# Design review: a minibinder for a HEPN domain-containing protein

The site on this HEPN domain-containing protein posed a problem of mixed chemistry. Its helices presented a tryptophan, a tyrosine and several aliphatic side chains among lysines, glutamates and serines, so a binder had to cover nonpolar surface while leaving the nearby polar groups access to water or to a partner.

Target sequence, possibly one domain of the protein: MTLRHKIIWCRKQKNGVKLIEPNDNLSEAYLKKSNEALKVMKKIGGVSKEWSISSAYYARYNAVYSLLMKCGIESEIHDCTLAIFRFLFRQEFEEDVFEEVEAVKEQRINTQYYTDRNLNNKKYQAIVKGTPDFILKIESFIINLTKDQIEEIRKKLKKLIEK

Starting binder, 66 residues: SEPMDFIAKIPKNFPYDFDVGVAQVKAMDAGAGTEEEFIKSVTDILKEEGNDKALAIFQEMVRKVQ

Backbone model:
């Protein structure tokens, strides 16, 4: 399934994707949630890998969602949020940025249900170590985002979701 | 520490809740040093936030740990 086909699927879902007014206050609130999740990951990582990985995921996810709120893009479906992120911003970030958050989402599921025999400690450490840098990359992009860039991003998405 | 010992005892498959996790860190940062102080502090934080879902999850967590 192509990325465009995934976004079209999201358009068909209730609350799968919607253009709303760009919202700086919501963007800032989600960045704060991202940093709170980062603190949880760091504080409890020595005693609960499961909660640490989940916190790492939410730290990354809330940073992505902060960027979407800055652009006035809403989704209630995690897979749709990540697909929209990749579709709109793939020229602005290296491919590993998108692969990392998608992989952490999968690892969170695996850790919760399948994982303490199969969890590679190197993967766990890479997730934890990479999470602060991921948030900083997104935050830096948000800070430098202009109104003209926001409108171009919104036009690109609008062509897919309003047909 | 006793709060960290509590967290280490959480069952592996216990449902993750973001607000519970944040409240636990806030309780530790506020100086809760015993398990009893920790449980009370997390409970009070979630009540003050009006977060009934997270409070119910934490109450179940306490029952499972103890």
């Amino acid at each position: 399934m192509t990325l465009r086909h995934k976004i079209i699927w999201c358009r068909k879902q209730k609350n799968g994707v919607k253009l709303i007014e760009p919202n700086d206050n919501l963007s800032e609130a989600y960045l704060k949630k991202s940093n709170e999740a980062l603190k949880v990951m760091k504080k409890i990582g020595g005693v609960s890998k499961e909660w640490s990985i989940s916190s790492a995921y939410y730290a990354r996810y809330n940073a992505v969602y902060s960027l979407l709120m800055k652009c006035g893009i809403e989704s209630e479906i995690h897979d749709c949020t990540l697909a929209i992120f990749r579709f709109l911003f793939r020229q602005e970030f290296e491919e590993d940025v998108f692969e990392e958050v998608e992989a952490v989402k999968e690892q969170r599921i695996n850790t919760q249900y399948y994982t303490d025999r199969n969890l590679n400690n190197k993967k766990y450490q890479a997730i934890v170590k990479g999470t602060p840098d991921f948030i900083l990359k997104i935050e830096s992009f948000i800070i430098n985002l202009t109104k003209d860039q926001i409108e171009e991003i919104r036009k690109k998405l609008k062509k897919l979701i309003e047909k | 520490s006793e709060p960290m010992d509590f967290i280490a005892k959480i069952p592996k498959n216990f449902p993750y809740d973001f607000d519970v996790g944040v409240a636990q860190v806030k309780a530790m940062d506020a100086g809760a040093g015993t398990e009893e102080e920790f449980i009370k502090s997390v409970t009070d934080i979630l009540k003050e936030e009006g977060n009934d879902k997270a409070l119910a999850i934490f109450q179940e967590m306490v029952r499972k740990v103890q």

At the start, the binder's helix 1 lay against target I44, V47 and E50, and its loop residue Y16 met target W51, S54, S55 and Y58. Binder helix 2 ran along the target from K33 to K43. All structures and binding outcomes here were predictions from modelled interfaces, not measurements.

## Round 1: Y16→F, G21→A and A56→K

These mutations were evaluated together for their effect on binding, and the predicted call was favorable. Binder F16 kept its ring against target W51, S54 and Y58 but gave up the tyrosine's contact and hydrogen bond with S55. Binder A21 settled against target W51, which glycine had only grazed. K56, in binder helix 4, stayed off the interface, and binder F18 lost target K33. A more nonpolar surface around the tryptophan may have helped, though no mutation was isolated. All three entered the baseline, the best design so far.

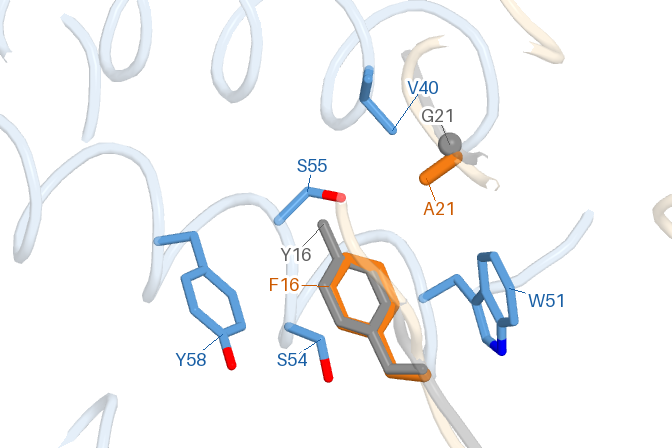
Y16→F and G21→A, with old side chains in gray, new ones in orange, and target V40, W51, S54, S55 and Y58 in blue. These views use one predicted model apiece and draw its polar contacts as dashes; a bond that most other predictions lack is treated as absent in the text.

## Round 2: M4→Q

Following M4→Q, the binder was predicted to bind far less tightly. In helix 1, glutamine still reached target V47 as methionine had, while binder M28 lost target K43. A polar amide was probably a poor substitute for the thioether beside this aliphatic patch. The baseline kept M4.

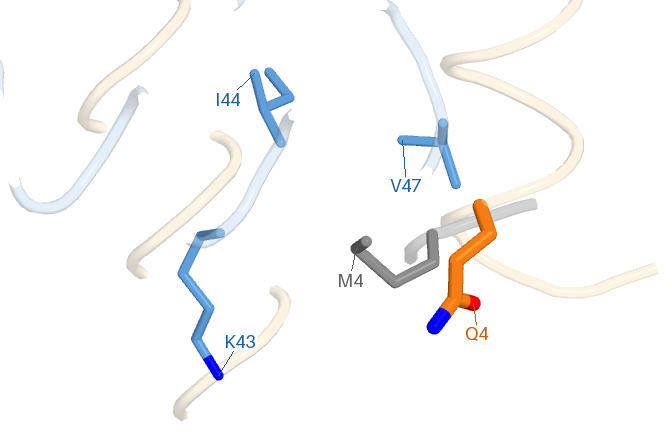
M4→Q beside target K43, I44 and V47.

## Round 3: M28→D

It seemed that M28→D left predicted affinity lower. Methionine in binder helix 2 had rested against target K43, and aspartate formed a salt bridge with that lysine instead. The charge pair apparently did not repay the lost nonpolar contact and the cost of partly desolvating a carboxylate. The mutation was dropped.

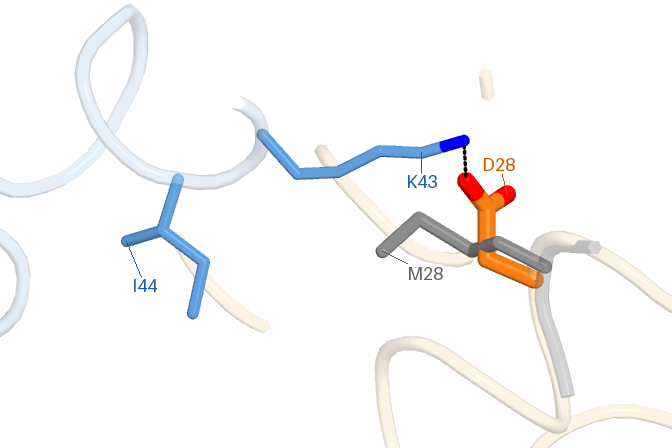
M28→D beside target K43 and I44.

## Round 4: N13→D, D17→F and A21→G

Had these mutations been adopted, the target would have been held far more weakly, according to the prediction. Binder N13 had brushed target Q112, while binder D17 had skimmed target W51 and binder A21 had sat against it. The variant had no reliable bound arrangement, so its contacts could not identify a cause. The baseline stood.

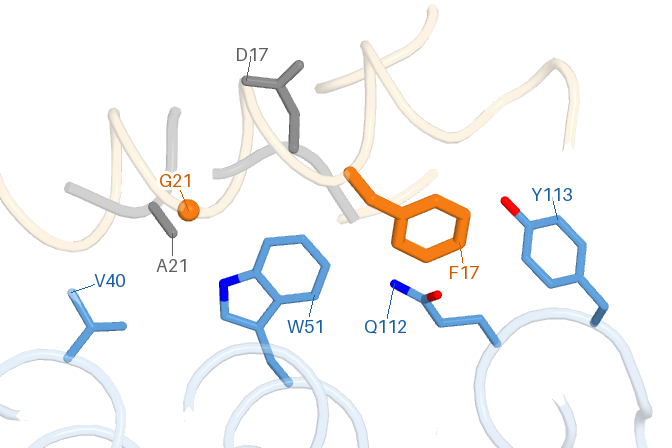
D17→F and A21→G with target V40, W51, Q112 and Y113.

## Round 5: S1→N

Relative to the baseline, S1→N made the predicted interaction stronger. Neither serine nor asparagine at the binder's N-terminus made lasting contact with the target. Binder F18 regained target K33, but the contacts did not explain how the terminal change produced the gain. N1 was carried forward.

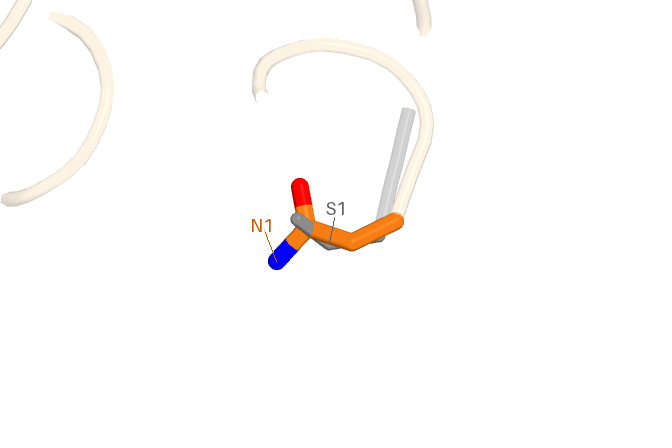
S1→N, with no target residue near enough to be drawn.

## Round 6: V25→D

V25→D was assessed for its effect on binding, and the computed verdict was strongly unfavorable. Valine in binder helix 2 had nestled against target K39, V40 and K43, and with aspartate the binder could not be placed with confidence. Nearby lysines can make an acid look attractive, but this position probably needed a nonpolar partner for their hydrocarbon stems and for target V40. V25 stayed.

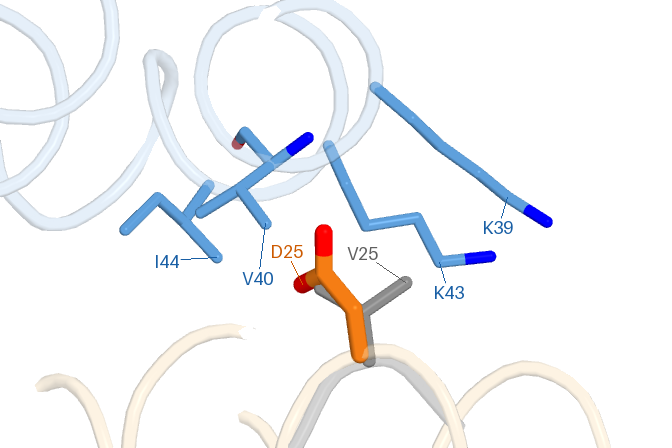
V25→D, laid onto the earlier design's pose, with target K39, V40, K43 and I44.

## Round 7: M28→Q

After M28→Q, the binder was expected to hold the target much less tightly. Methionine had leaned on target K43, whereas the glutamine variant yielded no dependable pose. Both polar replacements had now fared worse, suggesting that nonpolar character mattered here and that aspartate's salt bridge had perhaps been partial compensation. The baseline kept M28.

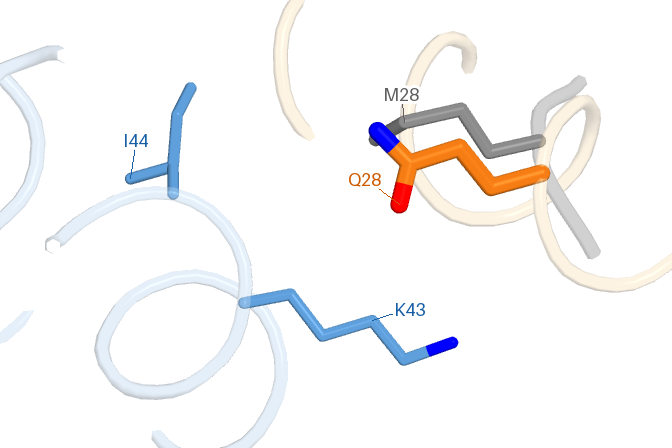
M28→Q near target K43 and I44.

## Round 8: F18→Y, V20→Y and D29→N

These mutations appeared to leave modelled affinity far lower. In binder helix 2, F18 had contacted target K33 and A37, V20 had met target W51, and D29 had formed salt bridges with target K39 and K43. No trustworthy complex emerged for the variant. An added hydroxyl, extra bulk and a lost charge were all plausible causes, and none was isolated. The set was discarded.

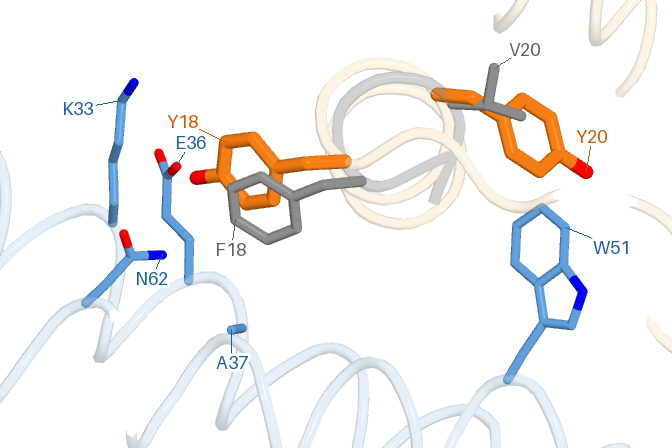
F18→Y and V20→Y, laid onto the earlier design's pose, with target K33, E36, A37, W51 and N62.

## Round 9: M4→E

Had M4→E been adopted, the predicted hold on the target would have been much weaker. Glutamate kept methionine's contact with target V47, just as glutamine had. The two results suggested that reaching this patch was not enough and that the side chain also had to be nonpolar. M4 was retained.

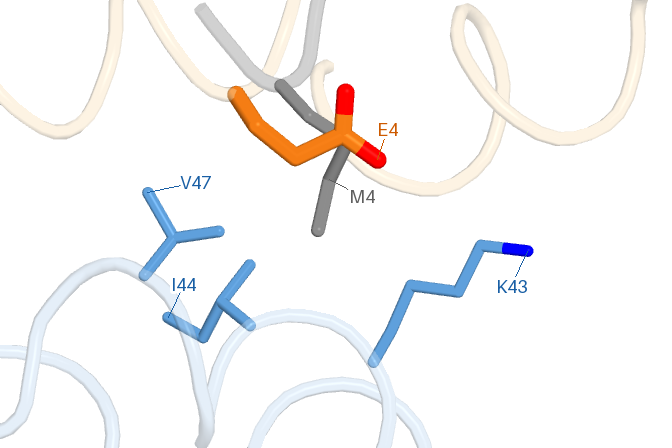
M4→E with target K43, I44 and V47.

## Round 10: F14→Y

Compared with the baseline, F14→Y made the computed interaction weaker. This binder loop residue had only grazed target W51, and tyrosine added just a glancing contact with target Q112. Binder I7 meanwhile lost target I44, so the hydroxyl may have acted indirectly by shifting helix 1. The baseline was unchanged.

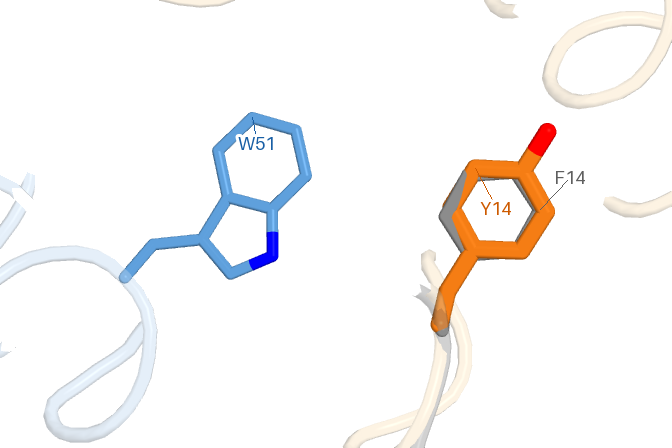
F14→Y next to target W51.

## Round 11: I7→L

I7→L was evaluated for its effect on binding, and the prediction was strongly unfavorable. Isoleucine in binder helix 1 had spanned target I44 and V47. Leucine reached only V47, and binder F18 lost target K33. Since the two side chains are isomers of similar hydrophobicity, isoleucine's β-branched shape probably made the difference. I7 stayed.

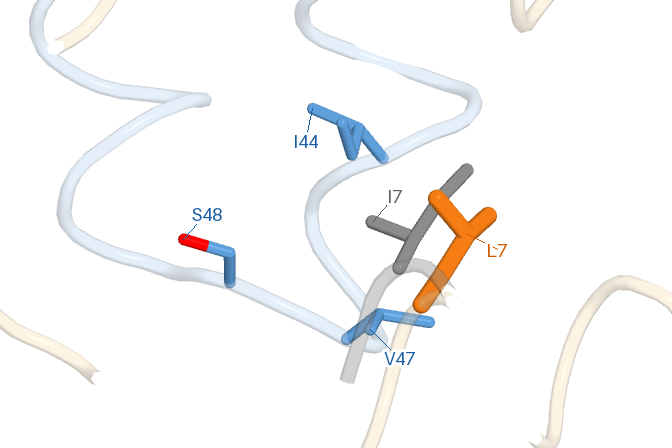
I7→L with target I44, V47 and S48.

## Round 12: P11→A

Following P11→A, the binder was predicted to bind far more tightly. Proline had made no lasting target contact, whereas alanine fitted against target V47 and W51. Binder I7 and I10 also gained target W51, and binder M4 moved from target V47 to I44. In exchange, binder K12 lost target E50 and binder V20 lost target W51.

Proline lacks the backbone NH used in helical hydrogen bonding, so replacing it plausibly let helix 1 settle more closely around the tryptophan. A11 joined the baseline.

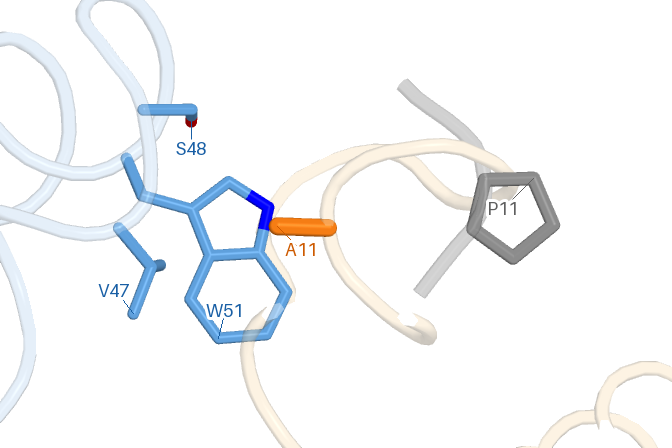
P11→A, with the old binder laid onto the new pose, beside target V47, S48 and W51.

## Round 13: I7→A, F16→I and Q24→R

It seemed that this combination left predicted affinity much lower. Binder I7 had covered target I44, V47 and W51. Binder F16 had lain among target V40, W51, S54, S55 and Y58, with a backbone hydrogen bond to E50, while binder Q24 had skimmed target I44 and W51. The variant's placement was uncertain. Shrinking two well-engaged side chains was a likely cause, though the arginine could also have contributed. None was kept.

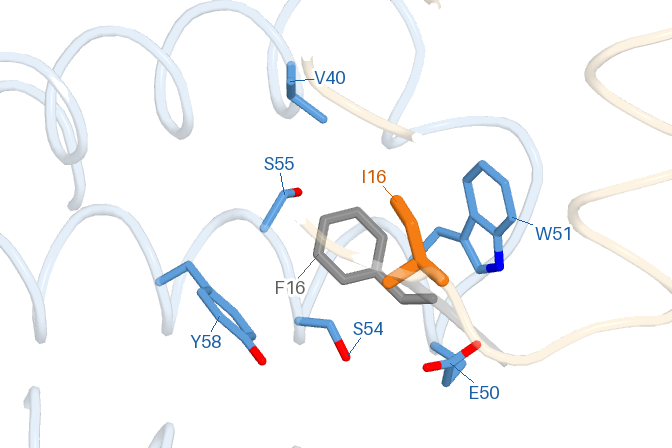
F16→I, laid onto the earlier design's pose, with target V40, E50, W51, S54, S55 and Y58.

## Round 14: I10→L, A11→I and P15→M

Had these mutations been accepted, the modelled grip on the target would have been far weaker. Binder L10 lost isoleucine's contact with target W51, and binder I11 kept target W51 but lost V47. In the binder loop, M15 brushed target W51 and Q112, where proline had brushed E50 and W51.

Binder I7 lost target I44, V47 and W51, although binder M4, A21 and M28 gained target V47, W51 and K43, respectively. Bulk at position 11 may have pried helix 1 away, but that mutation was not tested alone. The baseline stood.

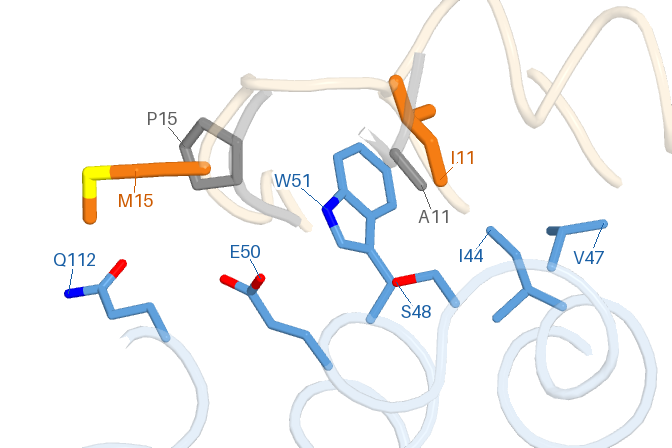
A11→I and P15→M with target I44, V47, S48, E50, W51 and Q112.

## Round 15: F18→L, Q24→D and K26→M

Relative to the baseline, these helix 2 mutations made the predicted interaction far weaker. Binder F18 had engaged target K33, E36, A37 and Y58. Binder Q24 had lightly touched target I44 and W51, as binder K26 had target E36. No convincing pose was found for the variant. Losing the broad aromatic ring was a reasonable suspect, but the effects could not be separated. All three were dropped.

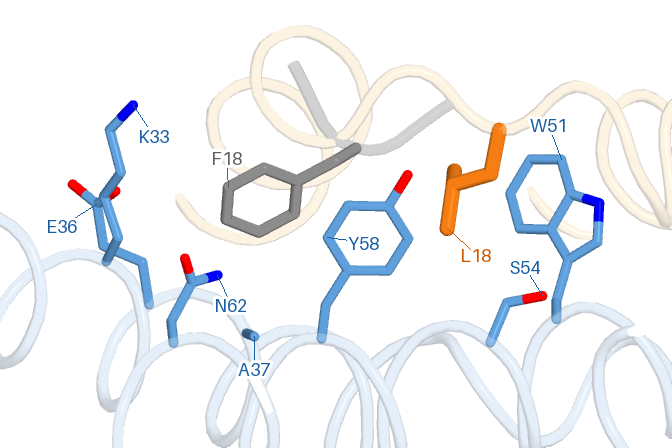
F18→L, laid onto the earlier design's pose, with target residues including K33, E36, A37 and Y58.

## Round 16: F18→Y

F18→Y was assessed alone for its effect on binding, and the computed call was unfavorable. Tyrosine kept target Y58 and hydrogen-bonded to the backbone of target K33, but gave up phenylalanine's packing against K33, E36 and A37. Binder M4 moved from target I44 to V47, binder I7 lost both, and binder A21 and M28 gained target W51 and K43, respectively. Accommodating the hydroxyl apparently cost more in fit than the hydrogen bond returned. F18 was retained.

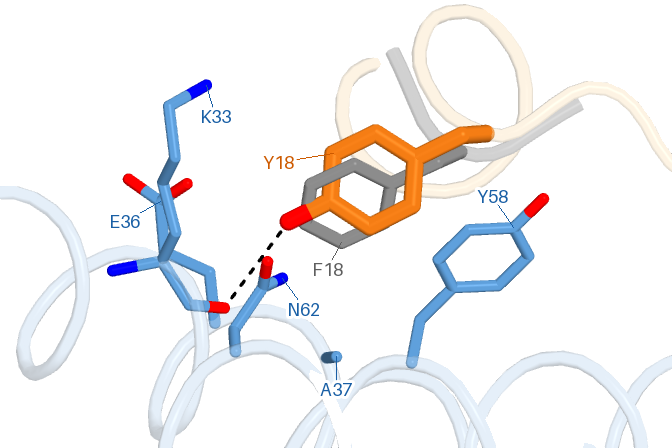
F18→Y with target K33, E36, A37, Y58 and N62.

## The resulting design and the target's preferences

The best design came from round 12 and carried S1→N, P11→A, Y16→F, G21→A and A56→K. It was predicted to bind far better than the start, with a confidently modelled interface.

Final sequence: NEPMDFIAKIAKNFPFDFDVAVAQVKAMDAGAGTEEEFIKSVTDILKEEGNDKALKIFQEMVRKVQ

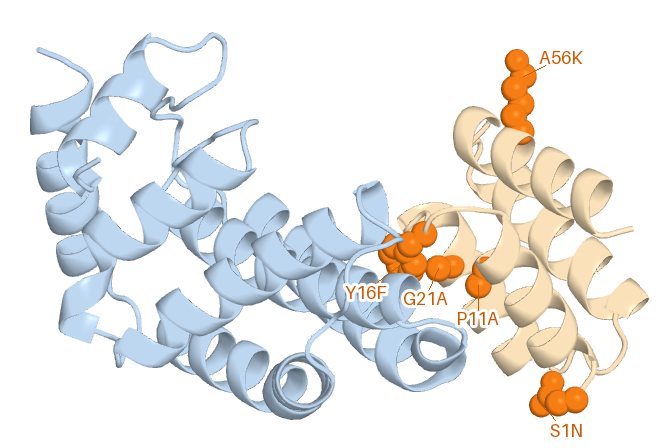
The whole final complex, with the target in pale blue, the binder in pale orange and side chains that differ from the start as orange spheres.

The predictions favored a closely fitted nonpolar face on binder helix 1, covering target I44, V47 and W51. It comprised methionine at 4, isoleucines at 7 and 10, and small alanines at 8 and 11. In the binder loop, F14 made a backbone hydrogen bond to target W51. Phenylalanines at binder positions 16 and 18 both met target Y58, with the former also covering W51 and the latter A37, although position 16 was only ever changed alongside others.

Along binder helix 2, the favored design placed nonpolar A21, V25 and M28 over target V40 and I44, and V22 against target E36. Acidic binder D29 paired with target K39 and K43, though its contribution was never isolated.

The predictions argued against polar or acidic side chains at binder positions 4, 25 and 28, leucine at 7, proline at 11, and tyrosine at 14 or 18. Where a new salt bridge or hydrogen bond came at the expense of nonpolar fit, they favored keeping the fit.